# Side-chain swaps in a minibinder against a Swi5-domain protein

The target is a Swi5-domain-containing protein from *Penicillium*.

Target sequence: MDSSEEPKSYKDQQRIAALRASIASLEAKHVQVEKDLASMNAKLIGNPDDTCKRYTQLLHEYNDIKDVGQGLMGLLAEARGVRQVEVEKEFGVSEED

Starting binder: SDDDDDEEKKIIKLEKITIIVLIALLERLIEMIGIEVRNLKILSKIFKGDPEMKKVYKDMEKNLEKQLKKLKRKKKKLEKAEEEVEEKEQ

Every structure and binding outcome here is a computer prediction, not a measurement.

## p.Leu29Phe and p.Met32Phe

Q: In the starting binder, our first reference, Leu29 touches target Tyr62 and Ile65, and Met32 touches target Leu58 and Glu61. Would two phenylalanines help or hurt?

A: Hurt, by prediction. No reliable complex emerges, perhaps because rigid rings crowd the target's helix.

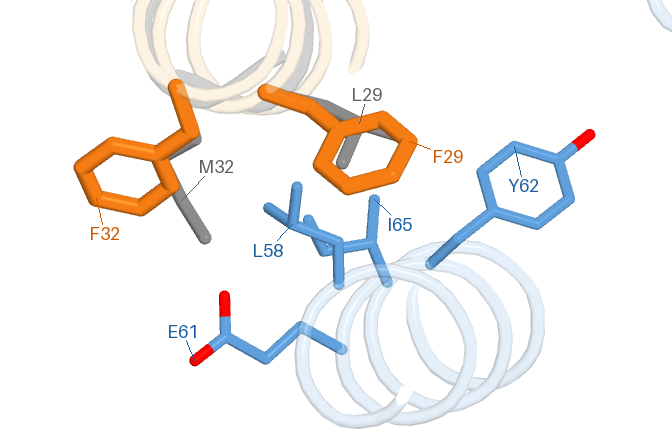
p.Leu29Phe and p.Met32Phe beside target Leu58, Glu61, Tyr62 and Ile65, with old side chains gray, new ones orange and target residues blue. Each close-up shows one of several predicted models, with close polar atoms joined by dashes; some don't hold up in repeat predictions, and the text doesn't count them.

## p.Glu15Tyr, p.Asn39Trp and p.Leu78Ile

Q: Binder Glu15 pairs with target Arg80, Asn39 hydrogen-bonds to target Ile45's backbone, and Leu78 meets target Phe91 and Val93. What's the verdict on these swaps?

A: Neutral: predicted binding is about the same, so the reference stays. The binder sits differently, with Tyr15 against target Gly69, Leu72 and Met73, Trp39 around target Met40, and Ile78 grazing target Tyr62. New contacts may offset lost ones.

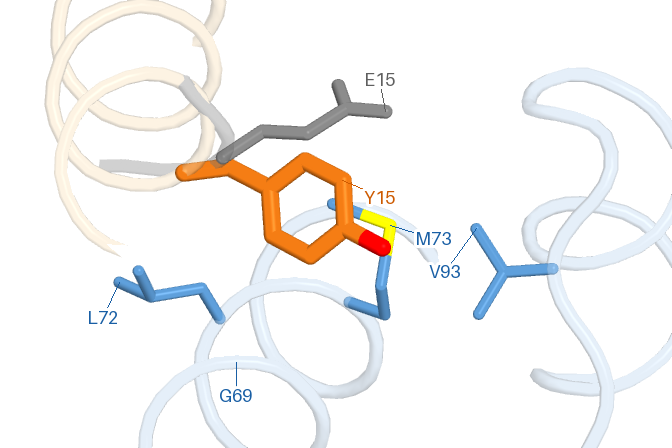
p.Glu15Tyr near target Gly69, Leu72 and Met73, with the old binder overlaid on the new pose.

## p.Met60Ile, p.Asn63Ile and p.Arg73Asn

Q: Binder Met60 rests on target Cys52 and Tyr55, Asn63 hydrogen-bonds to that tyrosine, and Arg73 brushes target Asp97. Do these swaps compromise binding?

A: Yes, predicted binding suffers, and the placement becomes uncertain. Isoleucine's side chain cannot make that hydrogen bond, which may contribute.

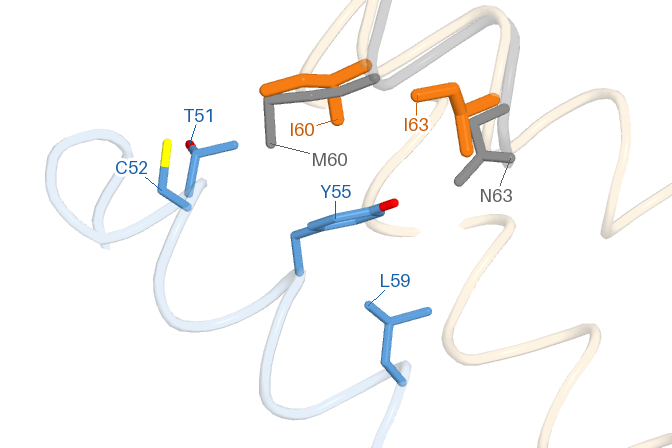
p.Met60Ile and p.Asn63Ile beside target Cys52 and Tyr55.

## p.Met32Tyr and p.Leu78Ala

Q: Binder Met32 contacts target Leu58 and Glu61, while Leu78 covers target Phe91 and Val93. Is binding enhanced in this variant?

A: No, it is predicted to fall sharply, with no dependable arrangement. A ring at 32 may again fit poorly, and alanine may leave a gap.

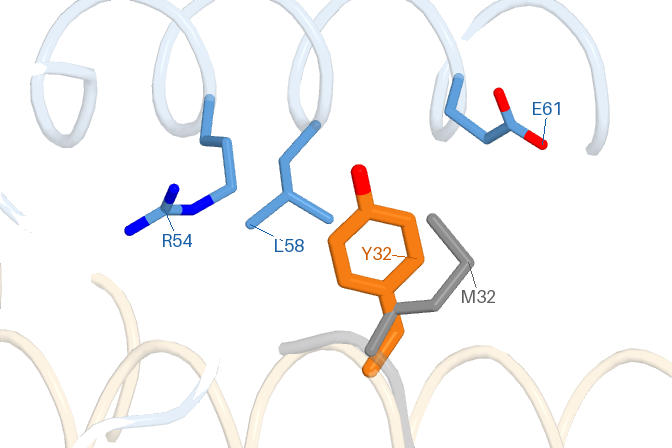
p.Met32Tyr, overlaid on the earlier pose, near target Arg54, Leu58 and Glu61.

## p.Thr18Val and p.Ala81Met

Q: Binder Thr18 lies against target Leu72 and Leu76, while Ala81 scarcely reaches target Phe91. Would these swaps make binding worse or better?

A: Far better, as modelled, and this becomes the reference. Val18 meets target Leu72 and Phe91, and Met81 reaches target Glu90 and Phe91. Shedding a hydroxyl and lengthening a side chain plausibly enclose that ring better, though neither swap is tested alone.

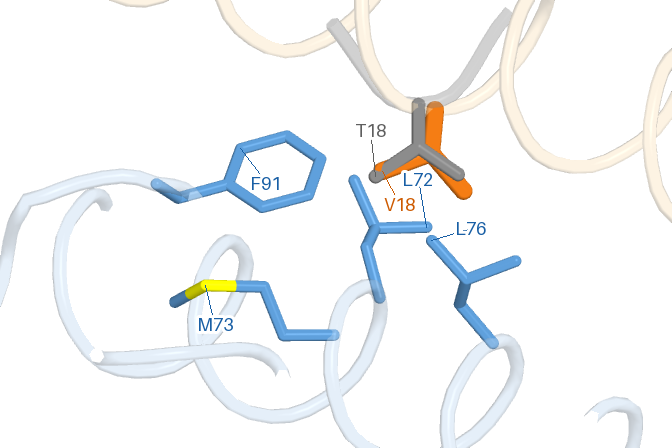
p.Thr18Val among target Leu72, Met73, Leu76 and Phe91.

## p.Leu25Gly and p.Lys45Ile

Q: Binder Leu25 touches target Ile65 and Val68, while Lys45 has no regular partner. Would these swaps help or hurt?

A: Hurt, the model says. The binder shifts, and Ile45 finds target Met40, but Gly25 hardly reaches target Ile65. Glycine probably sacrifices both packing and helix stability.

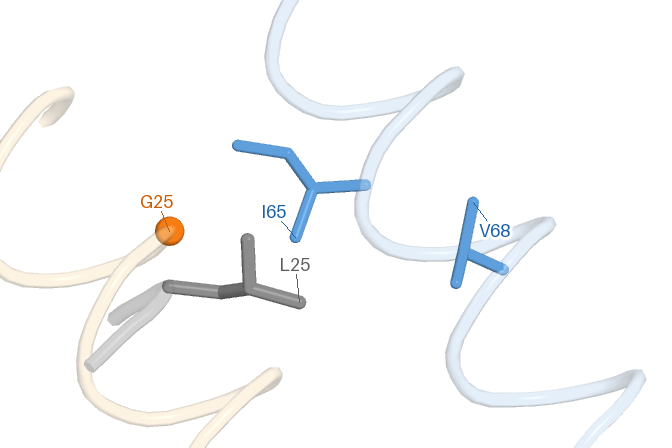
p.Leu25Gly beside target Ile65 and Val68.

## p.Glu15Tyr, p.Arg38Ile and p.Ile42Thr

Q: Binder Glu15 pairs with target Arg80, Arg38 skims target Lys43 and Ile45, and Ile42 contacts target Met40, Lys43 and Leu44. What's the verdict here?

A: Unfavourable, with weaker predicted binding. In a shifted complex, Tyr15 trades the salt bridge for a hydrogen bond to target Glu90, while Ile38 and Thr42 disengage. Lost hydrophobic contact at 42 may matter.

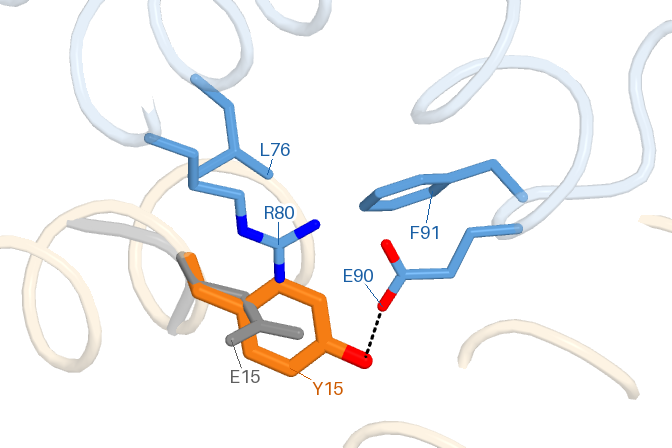
p.Glu15Tyr near target Arg80, Glu90 and Phe91, with the old binder overlaid on the new pose.

## p.Gly49Asn and p.Glu86Ile

Q: Neither the binder's loop residue Gly49 nor its helical Glu86 steadily touches the target. Does this variant enhance binding?

A: No, predicted binding is essentially unaltered, and the reference stands. Both replacements also lack lasting contacts, which likely explains it.

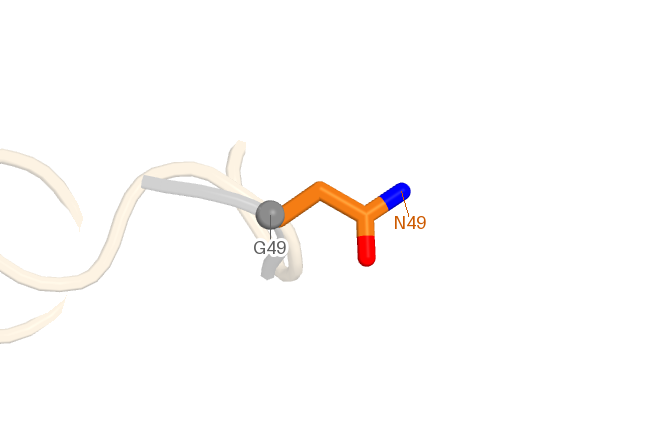
p.Gly49Asn, with the old binder overlaid on the new pose and no target residue close enough to draw.

## p.Leu14Phe and p.Met60Gln

Q: Binder Leu14 sits against target Leu76, and Met60 against target Cys52 and Tyr55. Would this variant bind worse or better?

A: Far worse, by prediction, with no trustworthy placement. Phenylalanine may be too bulky, or glutamine too polar for its patch.

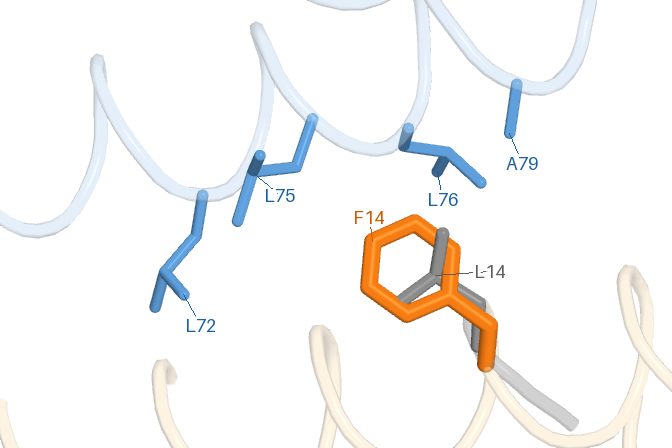
p.Leu14Phe, overlaid on the earlier pose, near target Leu72, Leu75, Leu76 and Ala79.

## p.Leu43Asn and p.Met81Lys

Q: Binder Leu43 touches target Leu44 and Thr51, and Met81 touches target Glu90 and Phe91. Do polar replacements compromise binding?

A: Yes, severely, in the model. The binder shifts, Asn43 hydrogen-bonds to target Thr51, and Lys81 adds a salt bridge to target Glu90. These links apparently cannot repay lost hydrophobic packing, including binder Val18's contact with target Phe91.

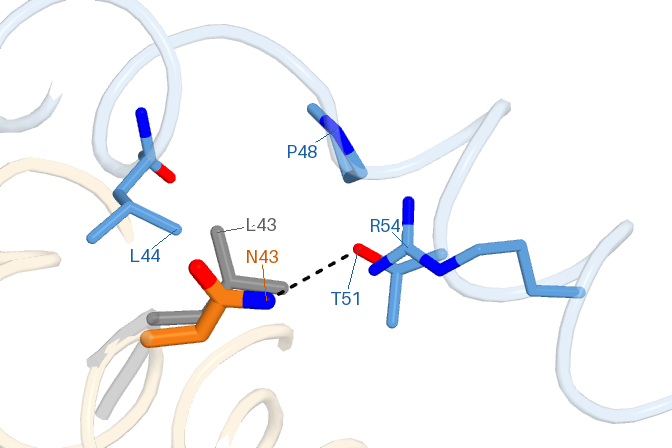
p.Leu43Asn beside target Leu44 and Thr51.

## p.Asn39Asp and p.Leu40Gly

Q: Binder Asn39 touches target Leu44 and hydrogen-bonds to target Ile45's backbone, while Leu40 grazes target Thr51. Would these swaps help or hurt?

A: Hurt badly, by prediction, leaving the complex ill-defined. A charge beside hydrophobic residues could be costly, and glycine may loosen the helix.

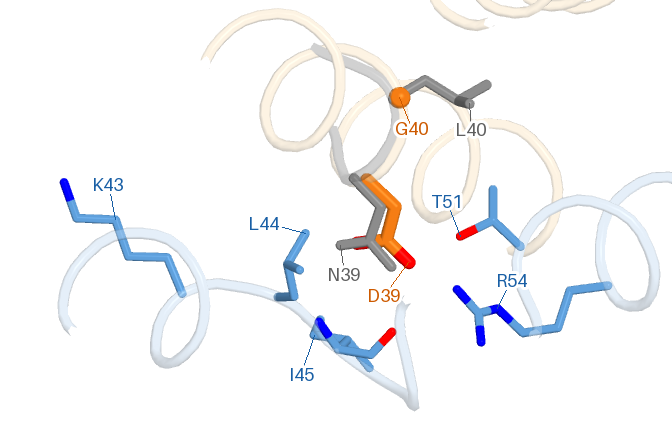
p.Asn39Asp and p.Leu40Gly, overlaid on the earlier pose, near target Leu44, Ile45 and Thr51.

## p.Val21Ala, p.Arg28His and p.Glu36Trp

Q: Binder Val21 touches target Leu72, while Arg28 and Glu36 form salt bridges with target Glu61 and Arg54, respectively. What's the verdict on this trio?

A: Neutral for predicted binding, so the reference holds. The binder shifts, and Ala21 and His28 make only glancing contacts. Trp36 spreads over target Arg54, Tyr55 and Leu58, possibly compensating for the lost bridges.

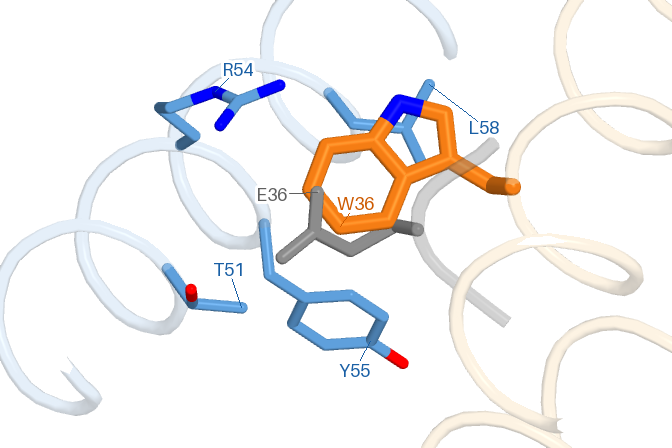
p.Glu36Trp beside target Arg54, Tyr55 and Leu58.

## p.Val21Ile, p.Leu64Ile and p.Leu71Asp

Q: Binder Val21, Leu64 and Leu71 meet target Leu72, Tyr55 and Tyr62, respectively. Is binding enhanced by these swaps?

A: No, predicted binding is diminished. Ile21 now touches target Leu26, while the other two keep their partners. Contacts explain little here, though pressing charged Asp71 against a ring may be costly.

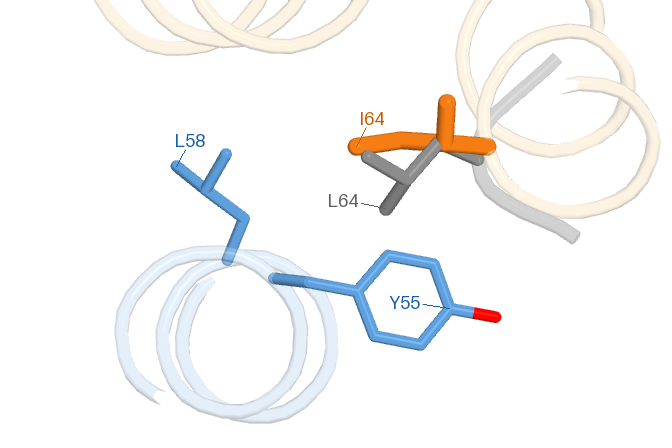
p.Leu64Ile near target Tyr55 and Leu58, with the old binder overlaid on the new pose.

## p.Glu15Asp, p.Arg38Tyr and p.Leu40His

Q: Binder Glu15 pairs with target Arg80, Arg38 brushes target Lys43 and Ile45, and Leu40 skims target Thr51. Would binding get worse or better?

A: Much worse, as computed, and no convincing arrangement appears. Aspartate may be too short for this site, but either accompanying swap could be responsible.

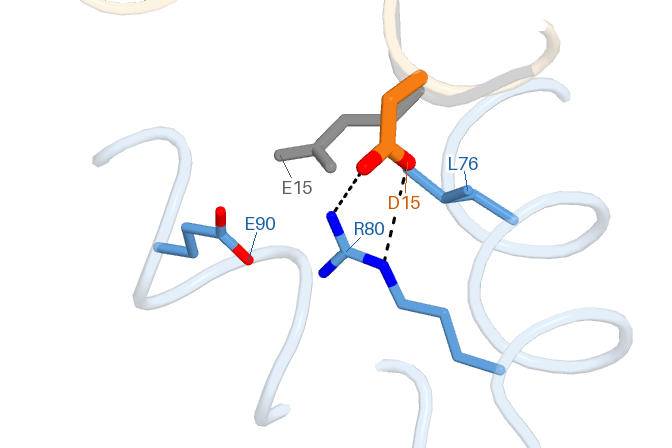
p.Glu15Asp beside target Leu76, Arg80 and Glu90.

## p.Asn39Val, p.Lys41Met and p.Ile42Leu

Q: Binder Asn39 hydrogen-bonds to target Ile45's backbone, Lys41 lacks a steady partner, and Ile42 touches target Met40, Lys43 and Leu44. Do these swaps compromise binding?

A: They don't; they strengthen predicted binding, and all three join the reference. The binder shifts, with Met41 on target Leu44, Leu42 on target Asn41, Leu44 and Ile45, and Val39 just brushing that isoleucine. Hydrophobic coverage plausibly outweighs the lost hydrogen bond.

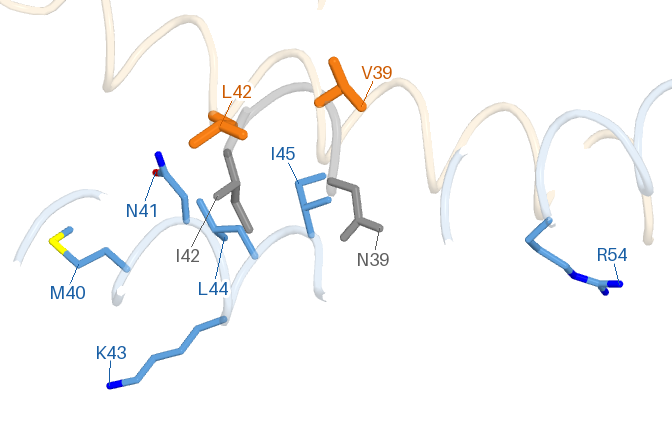
p.Ile42Leu and p.Asn39Val near target Asn41, Leu44 and Ile45.

## p.Asp2Asn and p.Leu26Lys

Q: Binder Asp2 and Leu26 make no lasting target contact. Would these swaps help or hurt?

A: Neither, really, by prediction, and they are not kept. Asn2 remains unengaged, while Lys26 pairs with target Asp97. A salt bridge to the chain's end may be too exposed to add much.

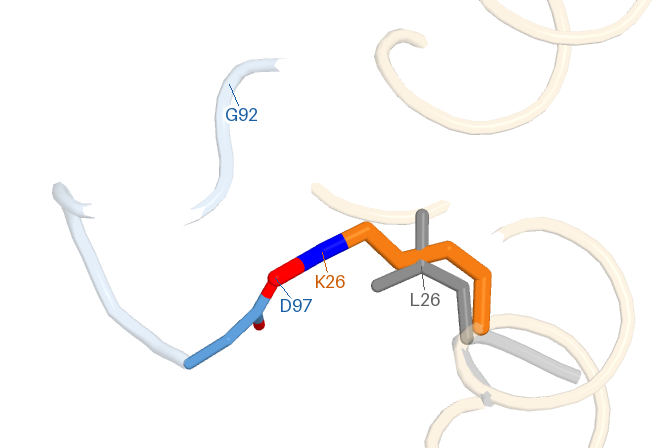
p.Leu26Lys near target Gly92 and Asp97.

## p.Glu7Lys and p.Val56Glu

Q: Binder Glu7 and Val56 have no consistent target partners. What's the verdict on these charge changes?

A: Neutral: predicted binding hardly moves, and the reference stays. Lys7 only grazes target Ala79 and Glu56 finds no partner, so both are probably too peripheral to matter.

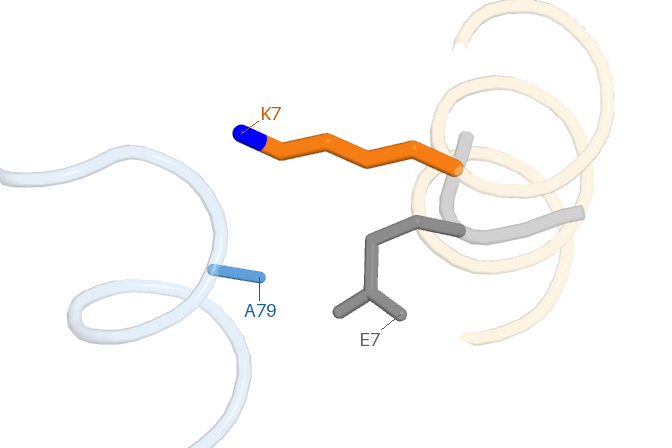
p.Glu7Lys near target Ala79.

## What this target wants

The best design carries p.Thr18Val, p.Asn39Val, p.Lys41Met, p.Ile42Leu and p.Ala81Met, and is predicted to bind far better than the start.

Final binder: SDDDDDEEKKIIKLEKIVIIVLIALLERLIEMIGIEVRVLMLLSKIFKGDPEMKKVYKDMEKNLEKQLKKLKRKKKKLEKMEEEVEEKEQ

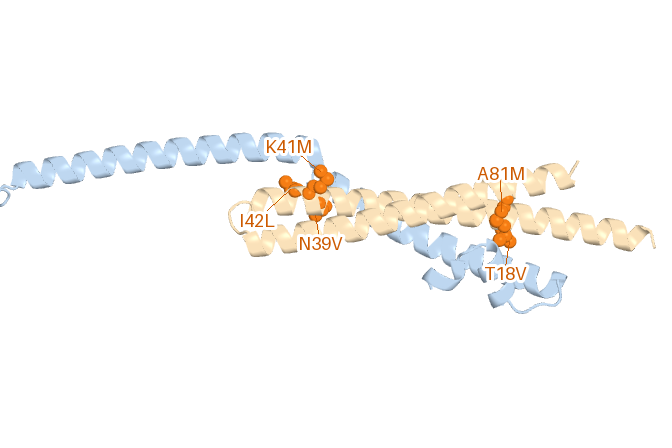
The final complex, with the target pale blue, the binder pale orange and changed side chains as orange spheres.

The predictions favour a long hydrophobic face, mostly on the binder's first helix. At one end, binder Val18, Ile19, Leu22, Leu78 and Met81 surround target Phe91, while Leu14 covers target Leu75 and Leu76. In the middle, nonaromatic binder Leu25, Leu29 and Met32 follow the target's helix from Tyr55 to Lys66. At the other end, binder Met41 and Leu42 cover target Leu44. Alongside, binder Glu15, Arg28 and Glu31 pair with target Arg80, Glu61 and Arg54, respectively.

Because swaps come in groups, warnings about single positions are inferences. The predictions lean against rings at binder positions 14, 29 and 32, glycine within the first helix, replacing Met60, a negative charge at 39, and polar residues at 42, 43, 71 and 81. They favour well-fitted hydrophobic side chains over extra salt bridges.